The patch this binder covers on the HEPN domain-containing protein from Flavobacterium is a stretch of helices and loops, rich in leucine and aromatic side chains, with polar and charged residues along one edge. The binder is a helical minibinder of 67 residues. All structures here are computed, as is every verdict on whether a change helps, hurts or preserves binding, so nothing has been measured.

Target: MNTAEEIKKLADLRLEEAEILLNSGKSNGAFYLLGYTIELYLKYKICKLLNIDNLFDEKCTLKKYFDGRNPFFSHDLNTLLVFSGLKLKFDDAKSENLILSKTTSLLLDAWSEKSRYDMNPKRIEDVKVTIDLLKNEKGLLSWIVNN

Starting binder: MRRRRPPSPEARRDIRIVRDLAEILAGIPVDDGDAEEIRELLARIASAADADEARELIARILRKLAQ

Modelled complex:
Amino acid sequence: MNTAEEIKKLADLRLEEAEILLNSGKSNGAFYLLGYTIELYLKYKICKLLNIDNLFDEKCTLKKYFDGRNPFFSHDLNTLLVFSGLKLKFDDAKSENLILSKTTSLLLDAWSEKSRYDMNPKRIEDVKVTIDLLKNEKGLLSWIVNN
Amino acid sequence: MRRRRPPSPEARRDIRIVRDLAEILAGIPVDDGDAEEIRELLARIASAADADEARELIARILRKLAQ
């Protein structure tokens, strides 16, 4: 486990891997990785919010207080939005930003860690749109970093 | 500041998420010098108006524990 900046670099790697999978027609695998891209961006933000750069590191001093179960290791994106301090701002922003609202319907509402078991095919076109929305300068990834 | 209506079901769920974390923190043994401040912050979480306020109080507790 790494620093906040290294977690963000890992998130960017997950996004690059999702693009490679999509280019090979593996749209469900790409979609699965996009959820982890968001998860890791939100975990990055939690580290910055708390000013605890090693929150997800094996050496995190808070780990002993959580009885071995760090609550920030959640895969639930809404929970991470709440913990990152972004939830209320995000609800306001998506009412004024169609890129954010479309990303919510295409990814945030549809994804969970159980997507790895999802046999329903994702359309390549829908996953491509989702990636384009995430990478947009007004999109969710930039929004998380800048808010 | 003027309240207009009760929190939505979504807002109540979000406050509960933070309050569940606060319950975990309430069980942590801490030194007497920190215990009163942490207890006061935990009490304020119970009456927090929204998830953002509750989360900020949690952040203060966690920063103190990380020192």

The binder's first helix runs from target Asn78 and Lys87 across Phe83 to Pro71, while its third helix lies against target Leu49, Leu50 and Tyr65. Each mutant is built on the baseline, meaning the best design so far, and compared with it. Residues belong to the binder unless marked as the target's.

The first mutant is p.Arg13Tyr/p.Asp14Phe/p.Leu21Ala/p.Leu25Val. Asp14 hydrogen bonds to target Asn78 and pairs with target Lys87, while Leu21 rests on target Pro71, Phe72 and Phe83. Arg13 and Leu25 only graze the target. This mutant is predicted to perform far worse than the baseline, and no reliable complex emerges. Losing a charge pair and hydrophobic bulk together could explain that.

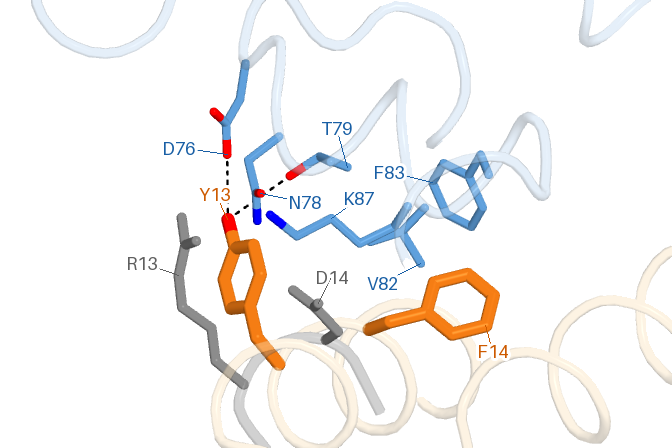
Binder p.Asp14Phe/p.Arg13Tyr near target Asn78, Val82 and Lys87, with old side chains gray, new ones orange and target residues blue. These views use one predicted model apiece and draw its polar contacts as dashes; the discussion ignores those that don't recur across predictions.

Next is p.Ile24Arg/p.Ile58Ala/p.Leu62Ile. Neither isoleucine has a lasting contact, and binder Leu62 sits against target Leu50, Leu62 and Phe72. The mutant is expected to bind far better and becomes the baseline. Arg24 hydrogen bonds to the backbone of target Arg69, despite their like charges, and leans on target Pro71. Ile62 keeps target Leu50 and Phe72, Ala58 stays out of contact, and Leu25 picks up target Phe66. The new backbone bond is a plausible contributor, though no change is isolated.

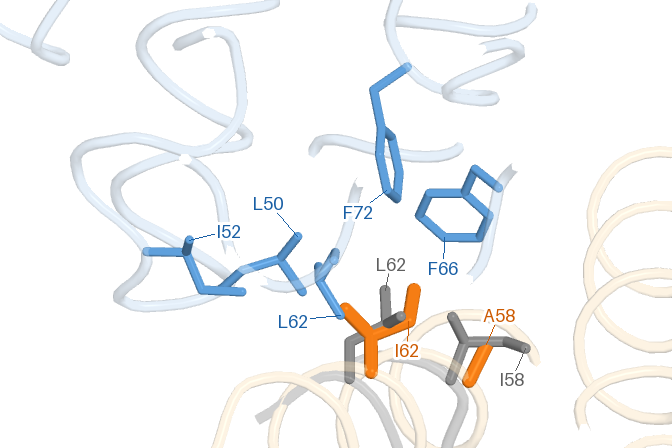
Binder p.Leu62Ile/p.Ile58Ala with target Leu50, Leu62 and Phe72.

In p.Asp52Leu/p.Leu65Trp/p.Ala66Val, all the changes fall on the third helix. Asp52 touches target Leu88, Leu65 lies on target Tyr65, and Ala66 meets target Ile52 and Leu62. Once they are introduced, the modelled interaction weakens sharply. The binder docks differently, with Leu52 on target Val82 and both Trp65 and Val66 off the surface. The larger side chains may not fit the original arrangement.

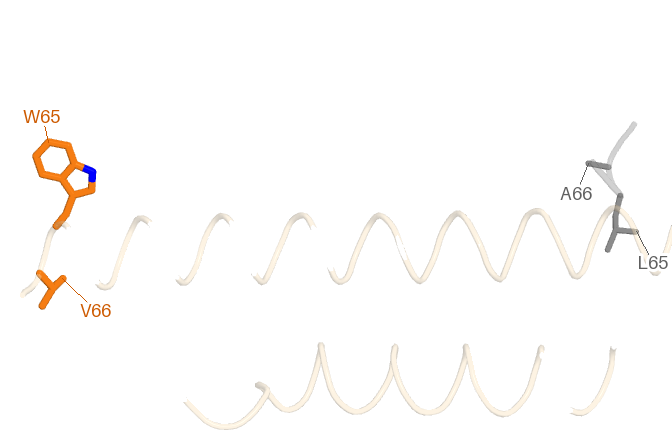
Binder p.Ala66Val/p.Leu65Trp, with no target residue near enough to draw.

With p.Arg24Lys/p.Ile28Arg/p.Ala59Leu/p.Ala66Ser, the contacts involved are Arg24's backbone bond, Ile28 on target Tyr65, Ala59's light touch on target Leu50, and Ala66 on target Ile52 and Leu62. The changes render the binder much less potent in the prediction, with no dependable placement. Lysine may not reproduce arginine's hydrogen bonding, and both Arg28 and Ser66 put polar groups where nonpolar ones sat.

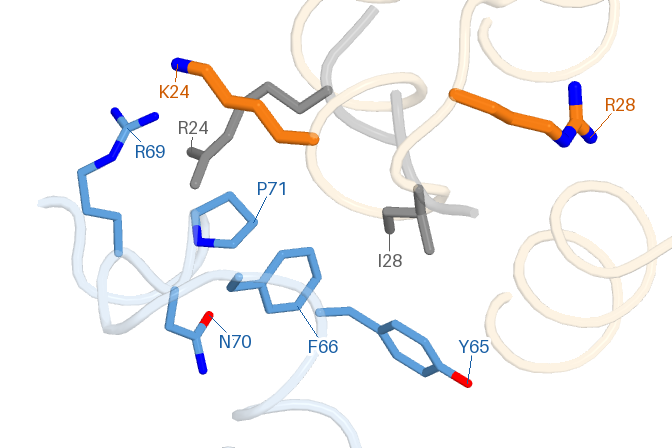
Binder p.Arg24Lys/p.Ile28Arg superimposed beside target Tyr65, Arg69 and Pro71.

Then comes p.Ile28Leu/p.Pro29Thr/p.Arg63Tyr. Ile28 contacts target Tyr65, Pro29 has no regular partner, and Arg63 hydrogen bonds to the backbone of target Leu49 and Leu50. Predicted binding trails the baseline by a wide margin, and the position of the binder is uncertain. Tyrosine probably cannot serve those backbone carbonyls as arginine does, and removing the proline may also loosen the loop.

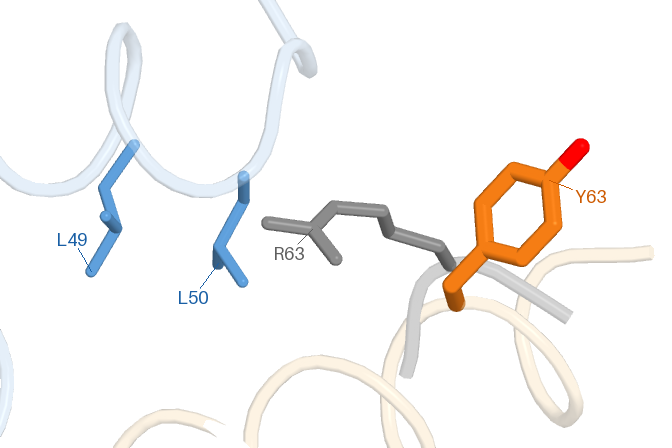
Binder p.Arg63Tyr superimposed beside target Leu49 and Leu50.

The mutant p.Arg24Gly/p.Ala59Tyr/p.Leu65Ser/p.Ala66Gln alters Arg24, bonded to target Arg69, and the residues facing target Leu50, Tyr65 and Ile52. Against the target it is computed to perform far worse, without a credible docking. Glycine removes the bonding side chain and tends to destabilize helices, while serine and glutamine probably suit their nonpolar partners poorly.

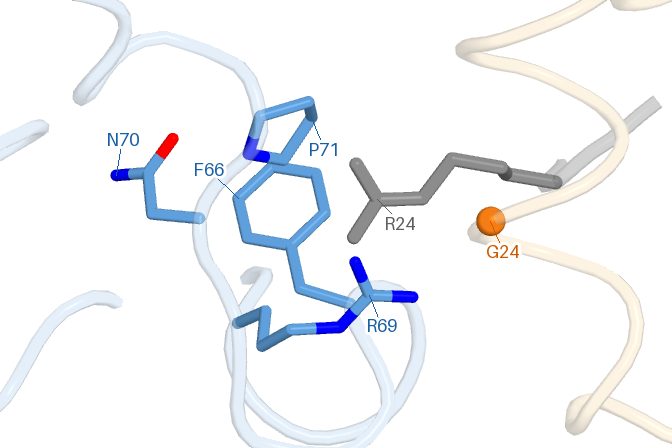
Binder p.Arg24Gly with target Phe66, Arg69 and Pro71.

A smaller set is p.Ala59Trp/p.Leu65Phe, where Ala59 brushes target Leu50 and Leu65 rests on target Tyr65. The prediction is that it binds far worse. The binder takes up another position, in which neither new ring holds a contact. Crowding by tryptophan in an alanine's space is a reasonable guess, but phenylalanine may share the blame.

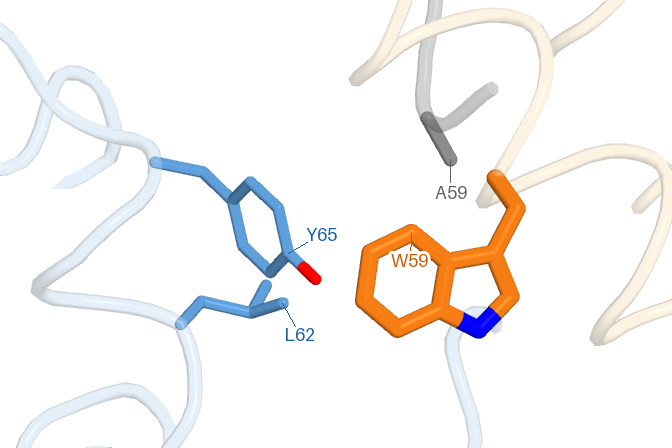
Binder p.Ala59Trp in a superposition, with target Leu62 and Tyr65.

In p.Ile15Leu/p.Leu21Phe, Ile15 has no stable contact, and Leu21 currently touches target Pro71 and Phe83. With these changes the predicted interaction strengthens, and this becomes the baseline. Phe21 additionally reaches target Phe66 and Phe72, and Ile62 gains target Phe66, although Ile17 leaves target Val82 and Arg24 leaves target Pro71. Fuller packing in this aromatic cluster is the likely benefit. Leu15 makes no contact but could act indirectly.

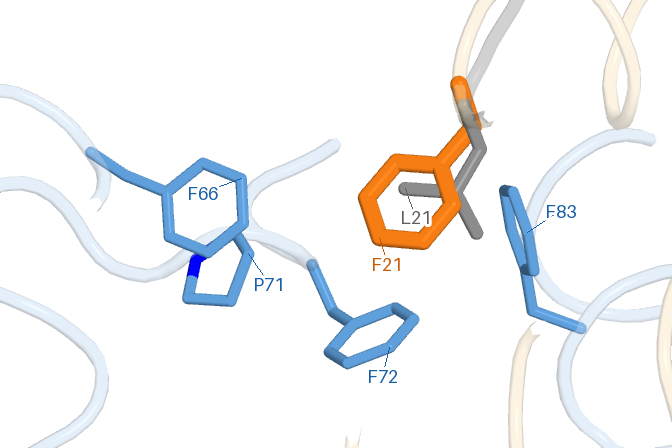
Binder p.Leu21Phe among target Phe66, Pro71, Phe72 and Phe83.

Further back along that helix is p.Glu10Asp/p.Ile17Val/p.Val18Glu. Glu10 forms a salt bridge with target Lys87, Ile17 lies on target Thr79 and Phe83, and Val18 skims target Val82 and Phe83. The set makes the binder much less potent, as modelled, and no trustworthy complex forms. Two side chains get shorter, and Glu18 would bring a charge up to a greasy surface, which is probably costly.

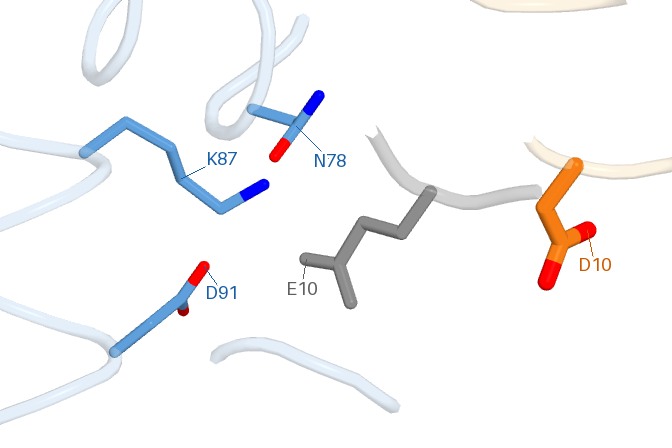
Binder p.Glu10Asp superimposed near target Asn78, Lys87 and Asp91.

Now take p.Asp14Glu/p.Leu25His/p.Leu65Ala/p.Ala66Glu. Asp14 engages target Asn78, Val82 and Lys87, while the others touch target Phe66, Tyr65 and the Ile52/Leu62 pair, respectively. Computed binding falls far behind the baseline, with no settled placement. Glu14 keeps the charge but alters its reach, and the remaining changes probably erode hydrophobic packing.

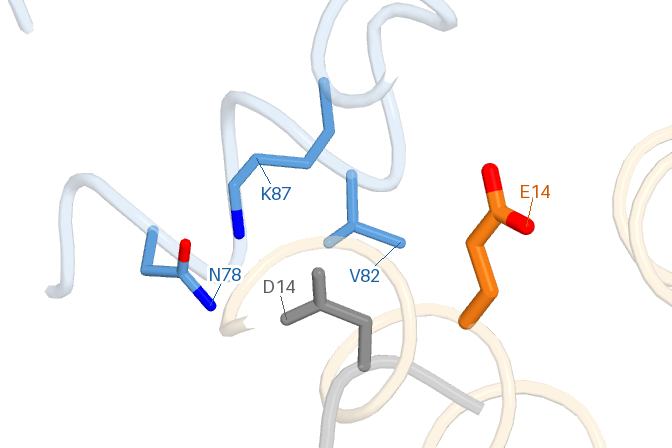
Binder p.Asp14Glu superimposed near target Asn78, Val82 and Lys87.

For p.Ala51Asp/p.Arg55Ala/p.Arg63Glu, Ala51 starts just within reach of target Val82, Arg55 lies across target Leu49, Phe83 and Gly85, and Arg63 bonds to the target backbone. The mutant is predicted to perform far worse and cannot be placed reliably. Alanine presumably leaves a gap at 55, and glutamate cannot donate hydrogen bonds to carbonyls as Arg63 does.

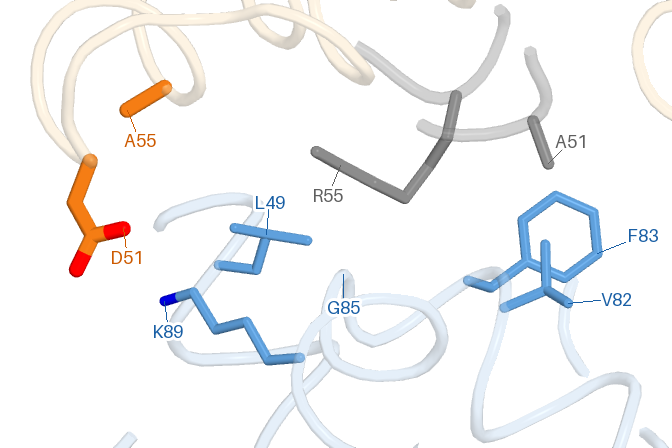
Binder p.Arg55Ala/p.Ala51Asp superimposed near target Leu49, Val82, Phe83 and Gly85.

The next combination is p.Asp14Glu/p.Arg24Lys/p.Ile62Leu/p.Arg63Pro. Asp14 and Arg63 hold the polar contacts already described, Arg24 now rests on target Phe66, and Ile62 meets target Leu50, Leu62, Phe66 and Phe72. It is expected to bind far worse, and no convincing complex appears. Proline is the main suspect, since it removes Arg63's bonds and disrupts helices, but the conservative changes are not thereby cleared.

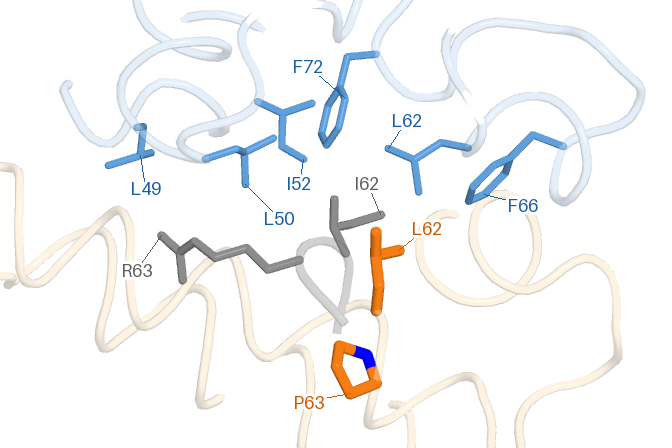
Binder p.Ile62Leu/p.Arg63Pro superimposed near target Leu49, Leu50, Phe66 and Phe72.

In p.Phe21Met/p.Leu25Phe/p.Ala66Gln, Phe21 occupies the aromatic cluster, Leu25 touches target Phe66, and Ala66 faces target Ile52 and Leu62. After these changes the modelled interaction weakens greatly, leaving the docking uncertain. Flexible methionine may fill the cluster less well, or the larger residues at 25 and 66 may crowd it, and these effects cannot be separated.

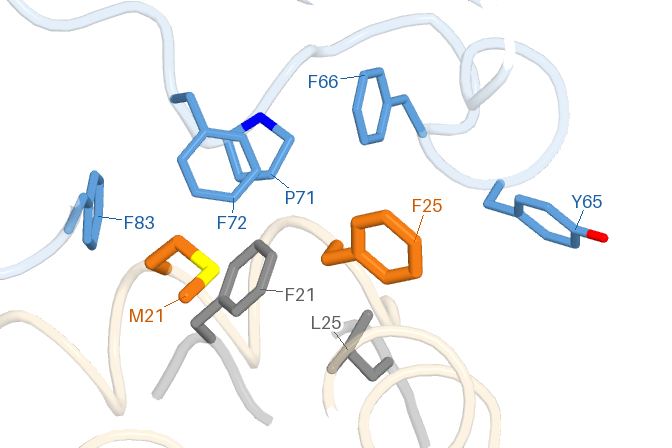
Binder p.Phe21Met/p.Leu25Phe with target Phe66, Pro71, Phe72 and Phe83.

With p.Pro29Val/p.Arg55Tyr, the starting contacts are Pro29's faint one with target Tyr65 and Arg55's with target Leu49, Phe83 and Gly85. The pair renders the binder less potent by prediction. Tyr55 keeps target Leu49 and Phe83 and bonds to the latter's backbone, but it loses target Gly85, while Ile62 loses target Phe72. Val29 has no steady partner. A rigid ring may fit here less well than a flexible chain, even with an added hydrogen bond.

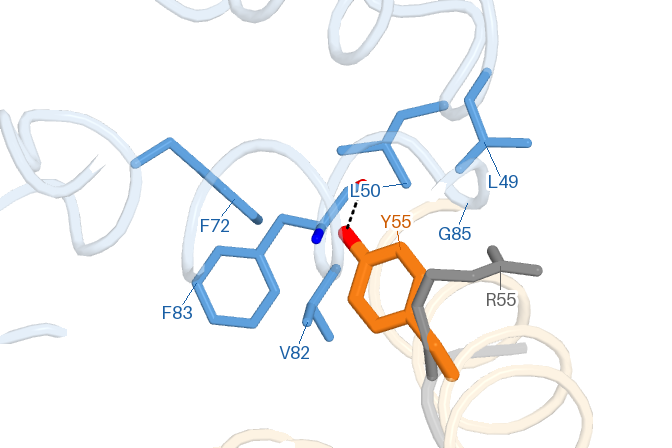
Binder p.Arg55Tyr with target Leu49, Phe83 and Gly85.

Another mutant is p.Met1Ser/p.Arg2Pro/p.Phe21Leu/p.Arg55Met. Met1 and Arg2 have no lasting contacts, Phe21 sits in the aromatic cluster, and Arg55 spans target Leu49, Phe83 and Gly85. Its predicted binding surpasses the baseline, which it replaces. Leu21 and Met55 keep their predecessors' partners, and the new terminal residues stay free. Arg24 regains target Pro71 and bonds to target Phe66's backbone, while Ile62, Arg63 and Ala66 give up some contact. Methionine plausibly provides arginine's packing without a charge on a nonpolar patch.

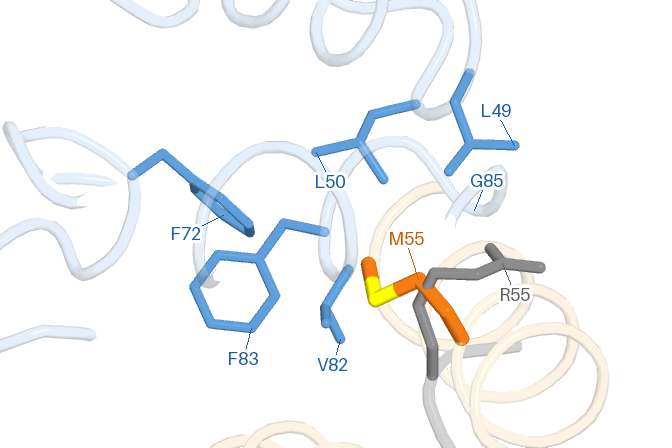
Binder p.Arg55Met with target Leu49, Phe83 and Gly85.

At the polar edge is p.Glu10Lys/p.Arg13Thr. Glu10 pairs with target Lys87 but lies near target Asp91, and Arg13 bonds to target Asn78 but lies near target Lys87. The mutant is predicted to perform on par with the baseline, which is kept. Neither new residue holds a contact. The lost attractions may be offset by relief of like-charge repulsion, or may simply be worth little at an exposed rim.

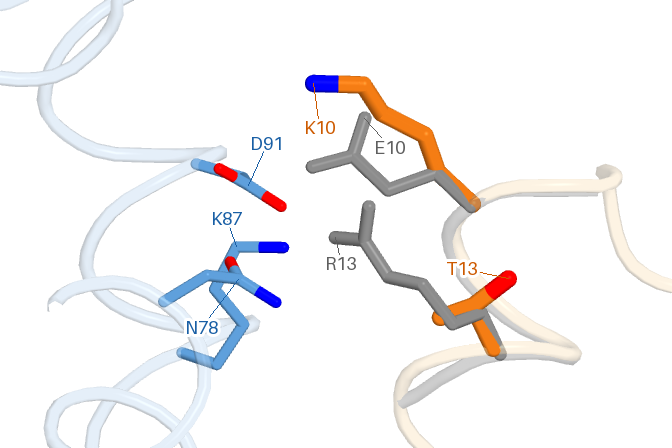
Binder p.Glu10Lys/p.Arg13Thr with target Asn78, Lys87 and Asp91.

In p.Leu21Val/p.Asp31Lys, Leu21 touches target Phe66, Pro71, Phe72 and Phe83, whereas Asp31 has no regular partner. This one is computed to bind far worse. Val21 no longer reaches target Phe72, although Met55 picks it up, and Lys31 makes no contact. Valine is shorter and less comfortable in a helix, so it is the likelier cause, though the charge reversal may matter too.

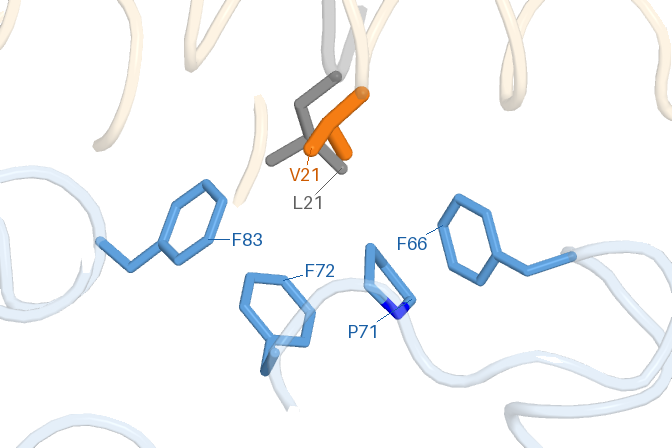
Binder p.Leu21Val among target Phe66, Pro71, Phe72 and Phe83.

Consider p.Ile17Thr/p.Asp52Glu/p.Leu65Phe/p.Ala66Val. Ile17 covers target Thr79, Val82 and Phe83, and Asp52 now nestles against target Gly85, Leu86 and Leu88, bonding to the backbone of target Lys87, Leu88 and Lys89. Leu65 and Ala66 touch target Tyr65 and Ile52. With the changes in, the predicted interaction weakens. Glu52 loses those bonds and only contacts target Lys89, and Thr17 loses target Thr79. Phe65 and Val66 keep the old partners, with Val66 adding target Leu62. Glutamate is probably too long for aspartate's niche.

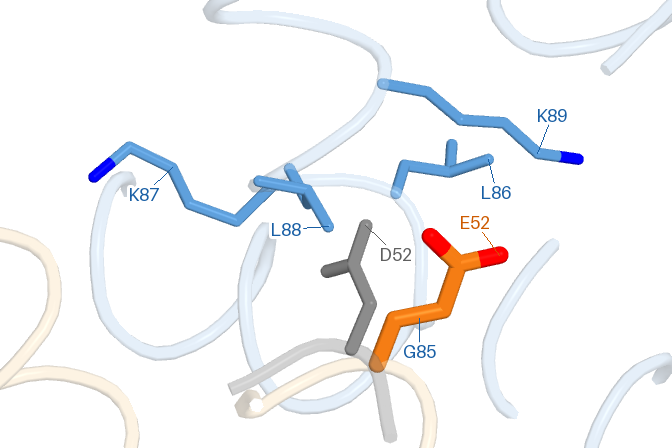
Binder p.Asp52Glu beside target Gly85, Leu86, Lys87, Leu88 and Lys89.

In p.Glu10Ser/p.Arg24Ile/p.Ala46Asn/p.Met55Arg, Glu10 pairs with target Lys87, Arg24 bonds to the backbone of target Phe66 and Arg69, Ala46 is out of contact, and Met55 covers target Leu49, Phe83 and Gly85. The set leaves the binder less potent in the model. Ile24 still packs but cannot make those bonds, Arg55 has methionine's partners, Ser10 hardly reaches target Lys87, and Asn46 stays clear. Asp52 also loses some backbone bonding. Since Glu10 was replaced earlier without apparent cost, the reversions at 24 and 55 look more responsible.

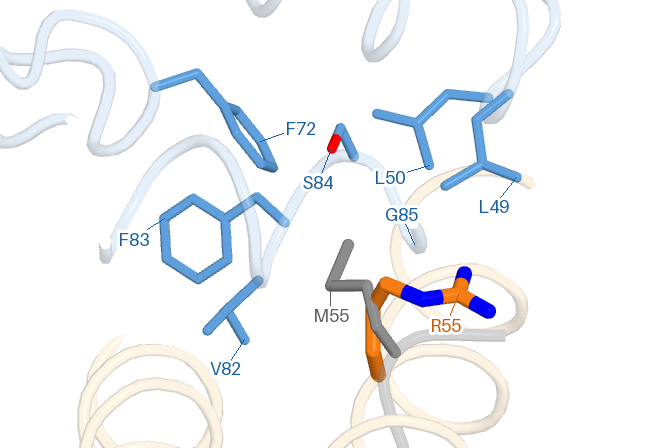
Binder p.Met55Arg with target Leu49, Phe83 and Gly85.

The best design overall therefore carries p.Met1Ser/p.Arg2Pro/p.Ile15Leu/p.Ile24Arg/p.Arg55Met/p.Ile58Ala/p.Leu62Ile, with position 21 back at leucine. It is predicted to bind far better than the starting binder, and its interface is modelled with confidence.

Final binder: SPRRRPPSPEARRDLRIVRDLAERLAGIPVDDGDAEEIRELLARIASAADADEAMELAARIIRKLAQ

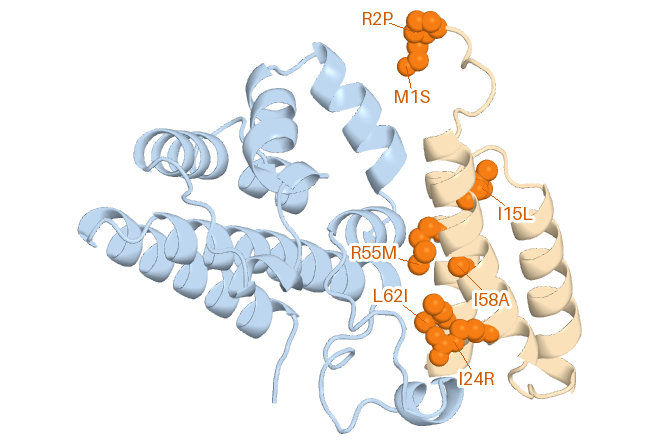
The whole final complex, with the target pale blue, the binder pale orange and side chains that differ from the start as orange spheres.

The predictions favor a closely fitted hydrophobic center. That means leucine or phenylalanine at binder position 21 against target Phe66, Pro71, Phe72 and Phe83, with Ile17 and Leu25 on either side. Met55 and Ile62 cover the neighboring surface around target Leu49 and Leu50, Ile28 and Leu65 meet target Tyr65, and alanine is the safest choice at 59 and 66.

Around that center, they favor side chains that hydrogen bond to the target's backbone: Arg24 to target Phe66 and Arg69, Arg63 to target Leu49, and the short Asp52 to target Lys87 through Lys89. Asp14 is worth keeping for target Asn78 and Lys87, whereas positions 10 and 13 appear tolerant.

They disfavor side chains smaller than leucine at 21, bulk at 59, new charges against the nonpolar surface, and even like-for-like swaps at 14, 24 and 52. Every mutant combines several changes, so each of these preferences is an inference from the pattern as a whole.